# Reading a Binding Site Through a Phenylalanine: A Guided Design Run

A phenylalanine sitting in a surface loop is an invitation. Its ring is broad, flat and nonpolar, and it gains by being covered. The target here, an ASCH domain-containing protein from Enterobacterales, offers such a residue in the middle of the site we want to cover.

Target sequence: MKALSIRQPWAWLITHGHKDIENRSWNTHQRGPVLIHASAQLASKADMEKAKEILRAKFGHSLMLPERKYFSYGAIVGVATITDCVEESDSPWFFGPKGFTLADAKTLKPVSIRGRLSFFETGLRPHAVFNLLVPNEHTDDTEIKAACFQGK

That residue is F130. Around it the target's loops supply V129 and L132, both nonpolar, along with H127 and two lysines, K106 and K109. F149, a second aromatic, lies in a nearby helix. The site therefore asks for two things at once: greasy surface to cover the rings, and polar or charged groups placed to meet the lysines and the histidine.

The binder is a small helical protein of 63 residues.

Starting sequence: SAREKFNSLSVERRRALIIKYFKDNPQNIEVVEKVKKMSDEEFLKHSAELVRVDKAFRDFLLQ

Predicted structure:
Amino acid sequence: MKALSIRQPWAWLITHGHKDIENRSWNTHQRGPVLIHASAQLASKADMEKAKEILRAKFGHSLMLPERKYFSYGAIVGVATITDCVEESDSPWFFGPKGFTLADAKTLKPVSIRGRLSFFETGLRPHAVFNLLVPNEHTDDTEIKAACFQGK
Amino acid sequence: SAREKFNSLSVERRRALIIKYFKDNPQNIEVVEKVKKMSDEEFLKHSAELVRVDKAFRDFLLQ
């Protein structure tokens, strides 16, 4: 399955079902399930404050965002479904200029892998029952299999 | 080995161990309910995949 690399805290907000759109400067025809890869880059203080501001406006004080050090980084952390690519949205998470709309987000047991630009093939898929990643049947990537089986 | 130990158990005992492994985290409520309700055939397939890929579950089996 393909993944998309997303900086924290945005990856966490997506996989926990709070953020329903991913902002990009480019268009895509990609639709359906995509793995959410949390970038290795530490969540910025500015992004943390921006996320808290939106959460406060949308949910009041009922939702607490984790501290930056407790996020997963450099790992696949979940899955979501891309439903559309839009240039306008009423979502408080839409900053533009384009947005990939997201549905059916869930968390998965993290698997550490390097991120790549744009959509990238991982050789992994979500398990049908358990919230974890398994190798695709035809994947012969020893590095991906090792990362999957070394789960914490 | 963890795989050998698990494969020596009855389906009922295997199911109970998997439920025990997942139930402590409230985020796993849907997983636990699926495991309780699925057929023995589906369970045997999925439990074999879990033992193969999840080191933490293998470690749990060897405690």
């Amino acid at each position: 399955m393909k993944a998309l690399s997303i900086r924290q805290p945005w990856a966490w907000l997506i996989t926990h079902g709070h953020k329903d759109i991913e902002n990009r400067s480019w268009n895509t025809h990609q639709r359906g399930p995509v793995l959410i890869h949390a970038s290795a880059q530490l969540a910025s203080k500015a992004d943390m404050e921006k996320a808290k501001e939106i959460l406060r406006a949308k949910f009041g004080h009922s939702l607490m965002l984790p501290e930056r050090k407790y996020f997963s980084y450099g790992a696949i952390v979940g899955v979501a479904t891309i439903t559309d690519c839009v240039e306008e949205s009423d979502s408080p998470w839409f900053f533009g200029p384009k947005g990939f709309t997201l549905a059916d987000a869930k968390t998965l047991k993290p698997v550490s892998i390097r991120g790549r630009l744009s959509f990238f093939e991982t050789g992994l898929r979500p398990h049908a029952v358990f919230n974890l990643l398994v190798p695709n049947e035809h994947t012969d990537d020893t590095e991906i299999k090792a990362a999957c089986f070394q789960g914490k | 080995s963890a795989r050998e130990k698990f494969n020596s158990l009855s389906v009922e005992r295997r199911r109970a161990l998997i439920i025990k492994y997942f139930k402590d985290n409230p985020q796993n409520i849907e997983v636990v309910e699926k495991v309780k309700k699925m057929s023995d055939e589906e369970f045997l397939k999925h439990s074999a995949e879990l033992v193969r890929v999840d080191k933490a579950f293998r470690d749990f089996l060897l405690q």

Its I18, F22, V31 and L50 all rest against the target's F130. K34 and M38 lie on V129, H46 covers H127 and V129, and V53 reaches L132, V134 and F149. Two acids add charge pairing: E49 with the target's R125, and D54 with K109. E49 also hydrogen-bonds to H127.

Every structure here is computed, and each change in binding reflects how a structure prediction model scores that variant's interface, not a laboratory measurement. Each round alters the parent sequence, meaning the best design so far. Try to guess each result before reading on.

## 1. D54N with K55R

D54 sits in the loop before the last helix and forms a salt bridge with the target's K109. Its neighbor K55, which opens that helix, only grazes F149 and G151. What happens if D54 becomes asparagine, which has a similar shape but no charge, while K55 becomes arginine?

The pair is predicted to bind more weakly than the parent sequence, which stays in place. N54 has only marginal contact with L132, F149 and G151, and the salt bridge to K109 is gone. R55 does settle against F149, but the whole pose shifts, and K34 loses V129 while V53 loses F149. Losing the charge pair probably hurts, though the two changes came together and neither can be blamed alone.

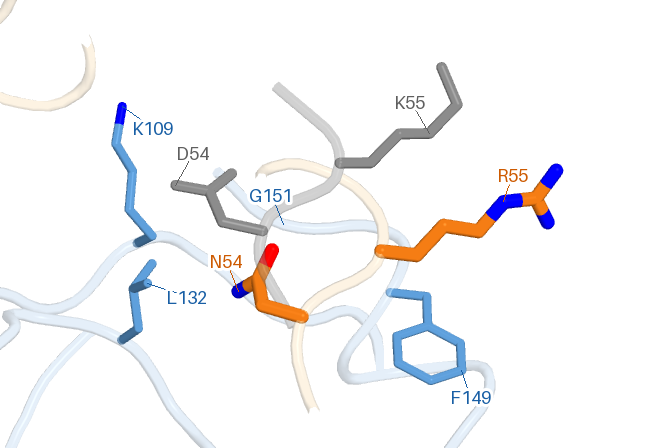
Close-up of D54N and K55R, with the old side chains in gray, the new ones in orange and the target's K109, L132, F149 and G151 in blue. Throughout, dashed lines are the polar contacts of just the one model drawn; a bond that most other predictions lack is treated as absent in the text.

## 2. K45R

K45, on the fourth helix, has no steady contact with the target. Arginine keeps the positive charge and reaches a little further. Does the extra reach matter?

This change is predicted to be neutral, so the parent sequence stays as it was. R45 now lies against the target's I144, yet the score hardly moves. One plausible reading is that a flexible, charged side chain gains little from a single nonpolar neighbor.

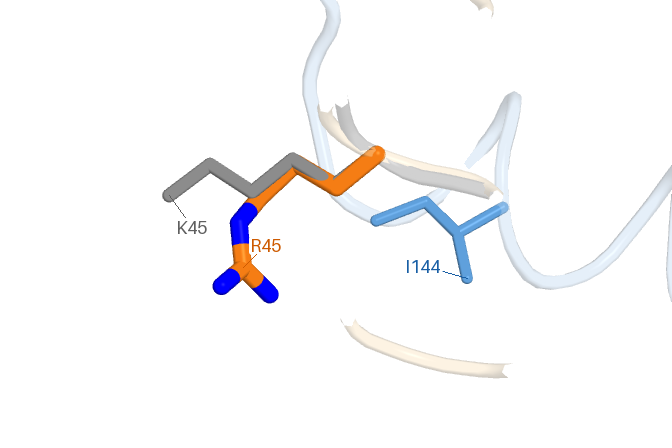
Close-up of K45R near the target's I144, with the old binder laid onto the new pose.

## 3. K34W

K34, on the third helix, lies along the target's V129. Tryptophan is large, aromatic and much less polar. Would it cover this nonpolar patch better than a lysine does?

K34W scores far below the parent sequence, which is kept. The prediction doesn't settle on a trustworthy placement for the variant, so there are no new contacts to interpret. A likely reason is sheer size: tryptophan's rigid double ring may not fit where a slender lysine chain does.

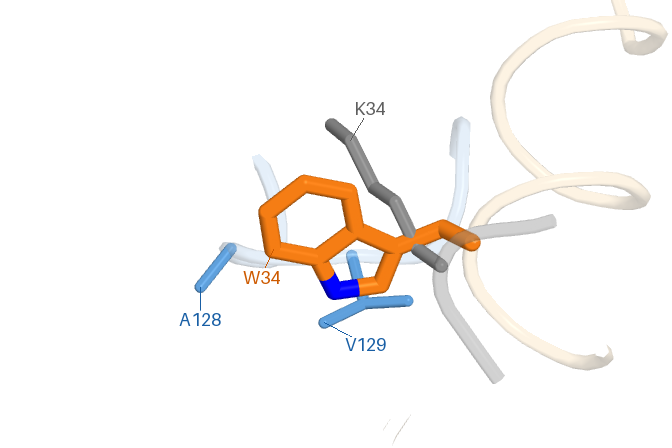
Close-up of K34W beside the target's A128 and V129.

## 4. E30D

E30 is at the start of the third helix and touches nothing on the target consistently. Aspartate carries the same charge on a side chain one carbon shorter. Can so small a change matter?

It is predicted to be beneficial, and E30D joins the parent sequence. D30 forms a salt bridge with the target's K106 and a hydrogen bond with N131. Nearby, Q27 and N28 also gain hydrogen bonds to N131, Q27 through its backbone, and Q27 packs against T107. E49 gives up its salt bridge with R125 in the same prediction. The charge was there before, so the shorter side chain probably places it better.

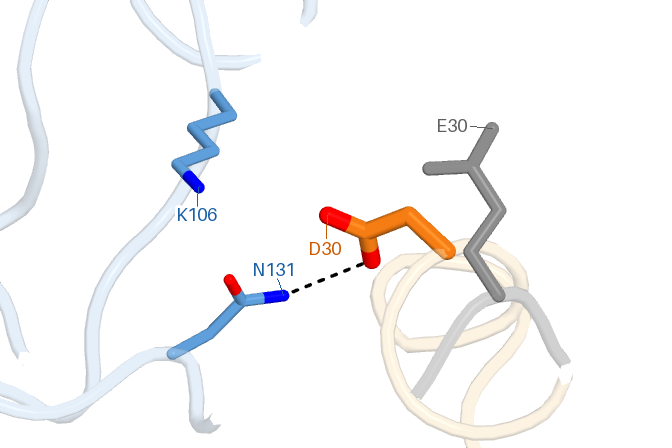
Close-up of E30D with the target's K106 and N131.

## 5. D54E

In the new parent sequence, D54 keeps its salt bridge with the target's K109 and also rests on L132. Glutamate holds the same charge on a longer side chain. Does the added length help, hurt or do nothing?

On its own, D54E scores level with the parent sequence and isn't carried forward. E54 keeps the salt bridge and lies along K109 as well. Since the charge pairing survives the swap, an even result is reasonable.

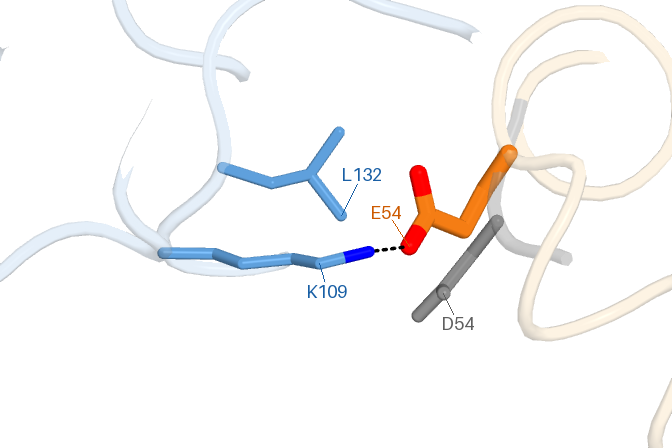
Close-up of D54E with the target's K109 and L132.

## 6. V53I with D54E

Now D54E returns with a partner. V53, at the end of the fourth helix, packs against the target's F149, and isoleucine would add one carbon to it. D54 still pairs with K109 and touches L132. What do the two changes do together?

The pair is predicted to bind more tightly than the parent sequence, and both changes are carried forward. I53 stays on F149, while E54 keeps its salt bridge with K109 and covers both K109 and L132. The slightly larger nonpolar side chain may cover F149 better. D54E alone was neutral, which points toward I53 or the combination, but V53I is never tried by itself.

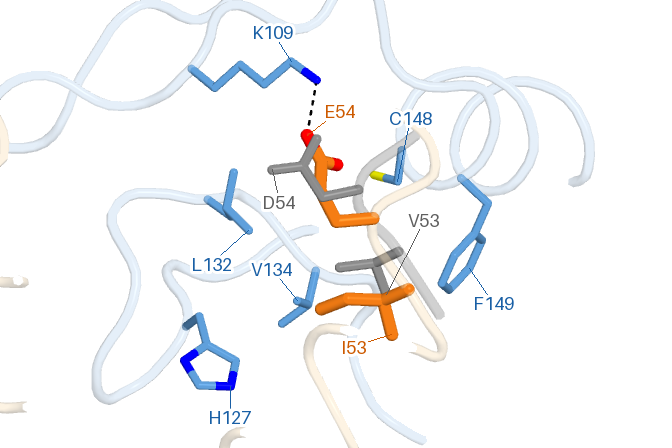
Close-up of V53I and D54E with the target's K109, H127, L132, V134, C148 and F149.

## 7. K55M

K55 rests against the target's Q150. Methionine is similarly long and flexible but carries no charge. Is length what counts here?

K55M scores far below the parent sequence and is dropped. No dependable pose emerges, so the contacts can't explain the fall. Losing the positive charge is one possible cause, but K55's modest contact with Q150 gives no obvious reason for so large an effect.

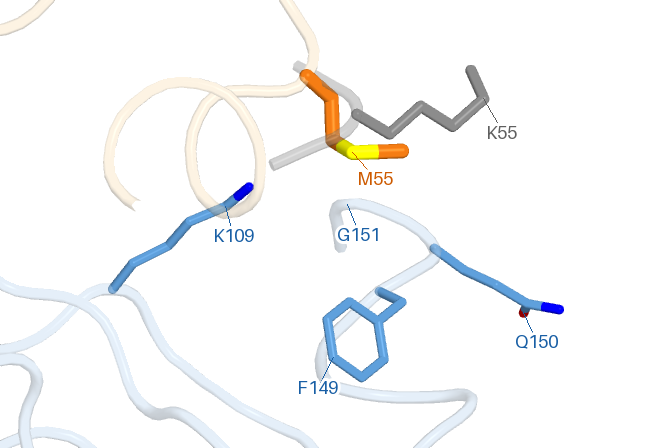
Close-up of K55M, laid onto the earlier design's pose, with the target's K109, F149, Q150 and G151.

## 8. K55N

The same lysine, still resting on Q150, can be replaced in another way. Asparagine is polar, short and uncharged. Does keeping the polarity suffice?

This change is predicted to be strongly deleterious, and the parent sequence stands. N55 has no steady contact with the target, and the binder adopts a different pose altogether. Like methionine, asparagine lacks lysine's charge, so the two results agree, but a single lost contact doesn't account for the wholesale move.

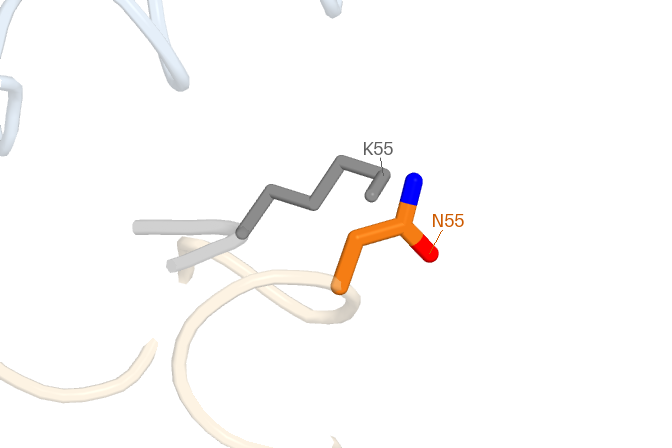
Close-up of K55N, with the old binder laid onto the new pose and no target residue near enough to be drawn.

## 9. H46V

H46, on the fourth helix, touches the target's H127, V129 and F130. Valine is smaller and fully nonpolar. Is it wise to give up a ring that reaches three residues?

H46V is predicted to bind more tightly, and it becomes part of the parent sequence. V46 keeps V129 and F130 but no longer touches H127. Two of the three neighbors are nonpolar, so a nonpolar side chain probably suits them better than a polar ring, even with one contact fewer.

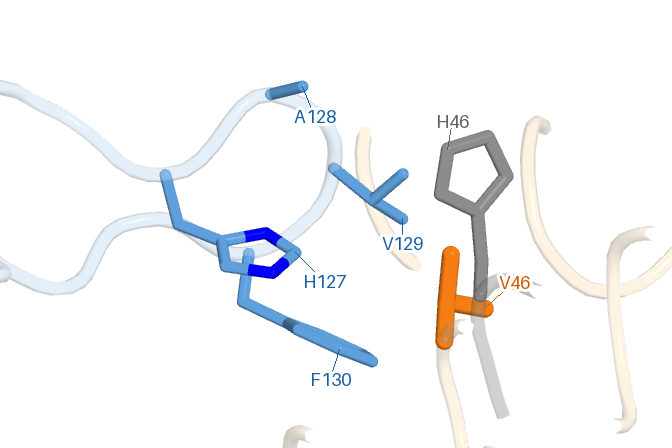
Close-up of H46V with the target's H127, A128, V129 and F130.

## 10. V31S

V31 is on the third helix, right beside D30, and packs against the target's F130 and N131. Serine is a little smaller and brings a hydroxyl group. Could a hydrogen bond make up for lost nonpolar surface?

V31S scores far below the parent sequence and isn't kept. S31 does hydrogen-bond to the backbone of V129 and still touches F130, and I18, V35 and I53 pick up nonpolar contacts. However, D30 loses both its salt bridge with K106 and its hydrogen bond with N131. A polar group facing an aromatic ring is probably a poor trade, and the neighboring losses add to it.

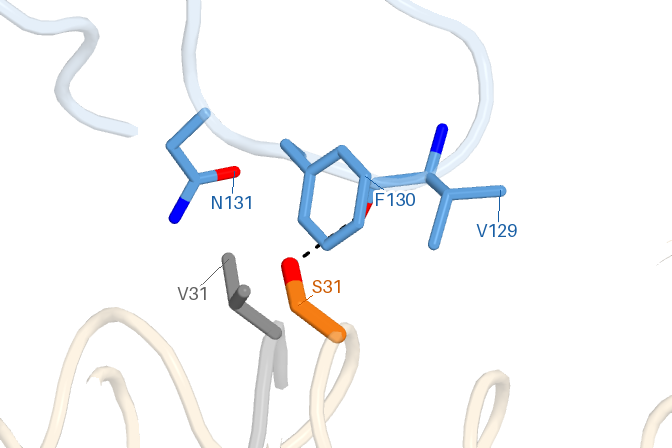
Close-up of V31S with the target's V129, F130 and N131.

## 11. V31L

V31 is back, against F130 and N131. Leucine stays nonpolar and is one carbon larger. If grease is what F130 wants, is more of it better?

It is predicted to be strongly deleterious, so valine remains. L31 packs on V129 and F130, I18 gains F130 and V46 gains H127. Yet D30 again loses K106 and N131, and Q27 loses its backbone hydrogen bond to N131. The extra bulk may push this part of the helix away from its polar partners.

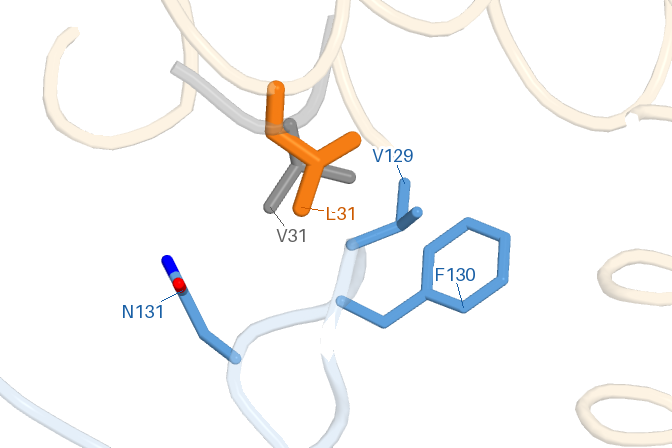
Close-up of V31L with the target's V129, F130 and N131.

## 12. E54Q

E54 pairs its charge with the target's K109 and packs on L132. Glutamine is nearly the same size and shape, but neutral. How much of the residue's value lies in the charge?

E54Q scores below the parent sequence, which stays. Q54 still hydrogen-bonds to K109 and packs on both K109 and L132. With shape and contacts largely preserved, the missing negative charge is the likeliest reason for the loss.

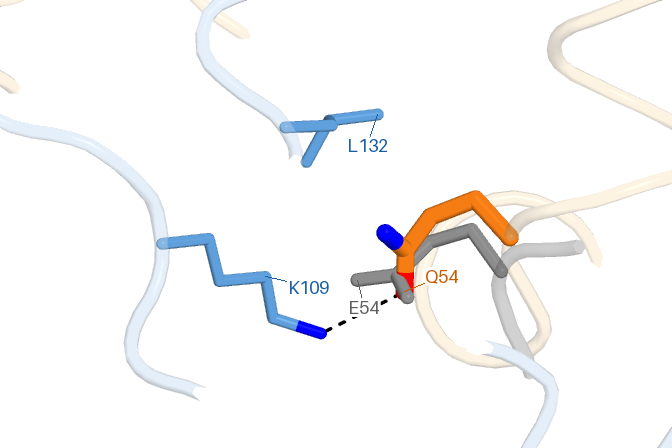
Close-up of E54Q with the target's K109 and L132.

## 13. E54N

From the same starting contacts, the salt bridge with K109 and the packing on L132, asparagine removes the charge and shortens the side chain too. Does the length matter once the charge is gone?

E54N is predicted to bind much more weakly, and E54 is retained. N54 still packs on L132 but has lost K109 entirely. Glutamine, which is longer, kept a hydrogen bond there and fell less far, so reach seems to matter for a neutral side chain.

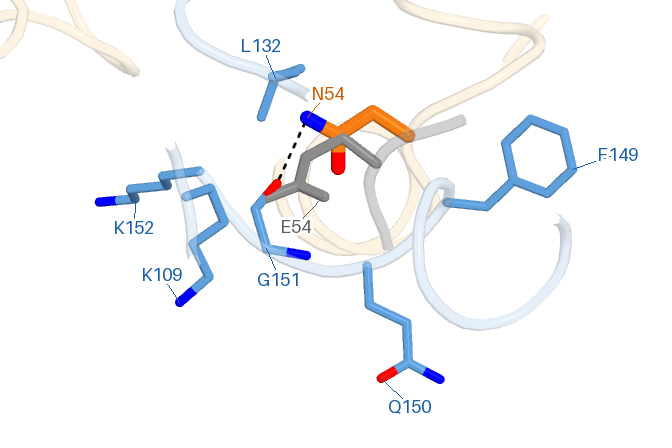
Close-up of E54N with the target's K109, L132, F149, Q150, G151 and K152.

## 14. D30S

D30 holds a salt bridge with the target's K106 and a hydrogen bond with N131. Serine is small and polar, without charge. Can it stand in?

The change is predicted to be deleterious, and D30 stays. S30 makes no steady contact with the target, so both interactions vanish. Without a negative charge, there is nothing to pair with K106.

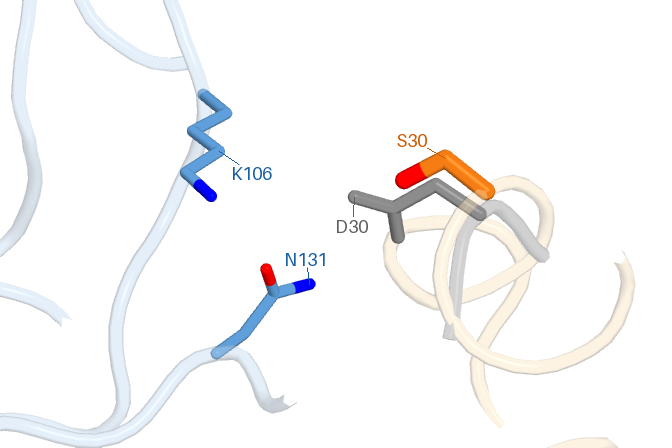
Close-up of D30S with the target's K106 and N131.

## 15. E54R

E54 once more faces K109 and L132. Arginine is long and rich in hydrogen-bonding groups, but its charge is positive. What wins, reach or sign?

E54R scores far below the parent sequence and is set aside. R54 touches K109, L132 and K152 and hydrogen-bonds to the backbone of G151 and K152, while A56 also gains K152. Despite all these contacts, a positive charge now sits close to the positive K109, and that repulsion is the probable cost.

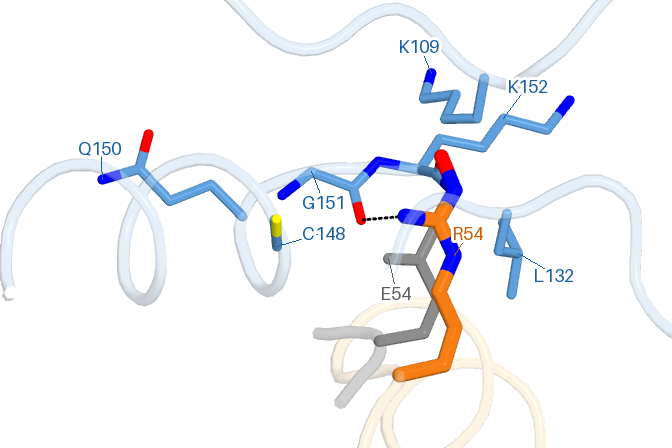
Close-up of E54R with the target's K109, L132, C148, Q150, G151 and K152.

## 16. E49A with R52K

Both residues are on the fourth helix. E49 hydrogen-bonds to the target's H127, and R52 lies against F149. Alanine would strip E49 down to a stub, while lysine would keep R52's charge but not its flat, wide end group. Can the interface absorb both?

Together they are predicted to be strongly deleterious, and neither is kept. A49 has only slight contact with H127, and K52 has no steady contact at all. Losing a hydrogen bond and the cover over F149 probably both contribute, but this round can't divide the cost between them.

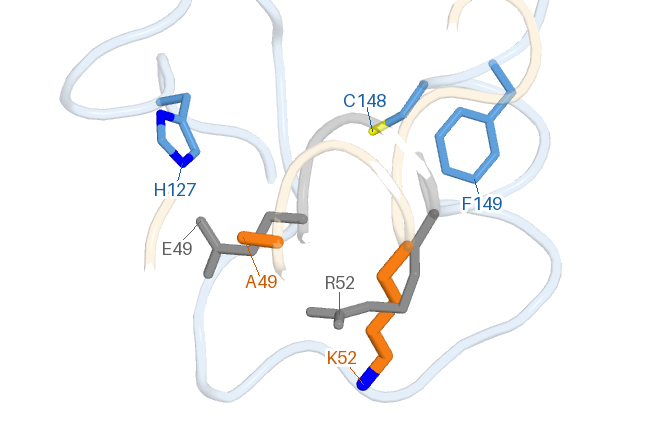
Close-up of E49A and R52K with the target's H127, C148 and F149.

## The design that remains

The best design carries E30D, H46V, V53I and D54E. It is predicted to bind far more tightly than the starting sequence, with a confidently predicted interface. Whether it binds in reality is unknown.

Final sequence: SAREKFNSLSVERRRALIIKYFKDNPQNIDVVEKVKKMSDEEFLKVSAELVRIEKAFRDFLLQ

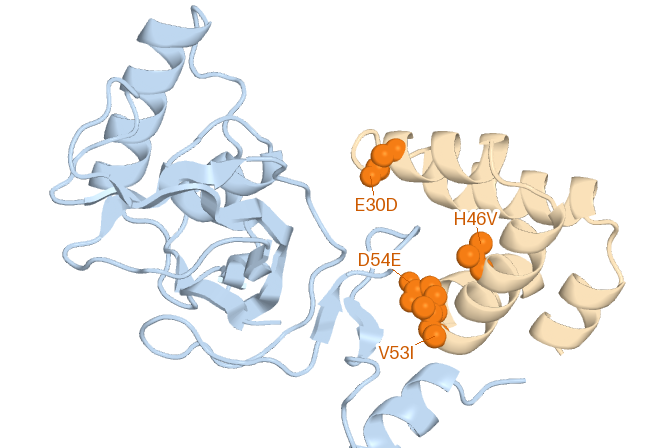
The whole final complex, with the target in pale blue, the binder in pale orange and the side chains that differ from the start as orange spheres.

## What this target wants from a binder

The predictions favor a nonpolar core over the target's V129 and F130. F22, V31, V46 and L50 cover F130, with M38 and V46 on V129. Size matters at position 31, where both the smaller, polar serine and the larger leucine score far lower than valine. Position 46 favors valine over histidine. At position 34, lysine is favored over tryptophan; it rests on V129 and hydrogen-bonds to the backbone of A128.

Around that core, the target's lysines call for acids. Position 30 favors aspartate, which reaches K106 and N131, over both glutamate and serine. Position 54 favors a negative charge facing K109: aspartate and glutamate score alike when swapped alone, while glutamine, asparagine and arginine all score lower. A positive charge there is best avoided.

Toward F149, isoleucine at 53 looks promising, though it was tested only alongside D54E. E49 and R52 appear worth keeping as a pair, with their separate shares unknown. Lysine at 55 is favored over methionine and asparagine for reasons the contacts leave unclear; arginine there was tried only together with D54N.

The broader lesson is that a new contact isn't automatically a gain. What the predictions reward is a side chain whose size and charge suit its neighbors without disturbing the good contacts beside it.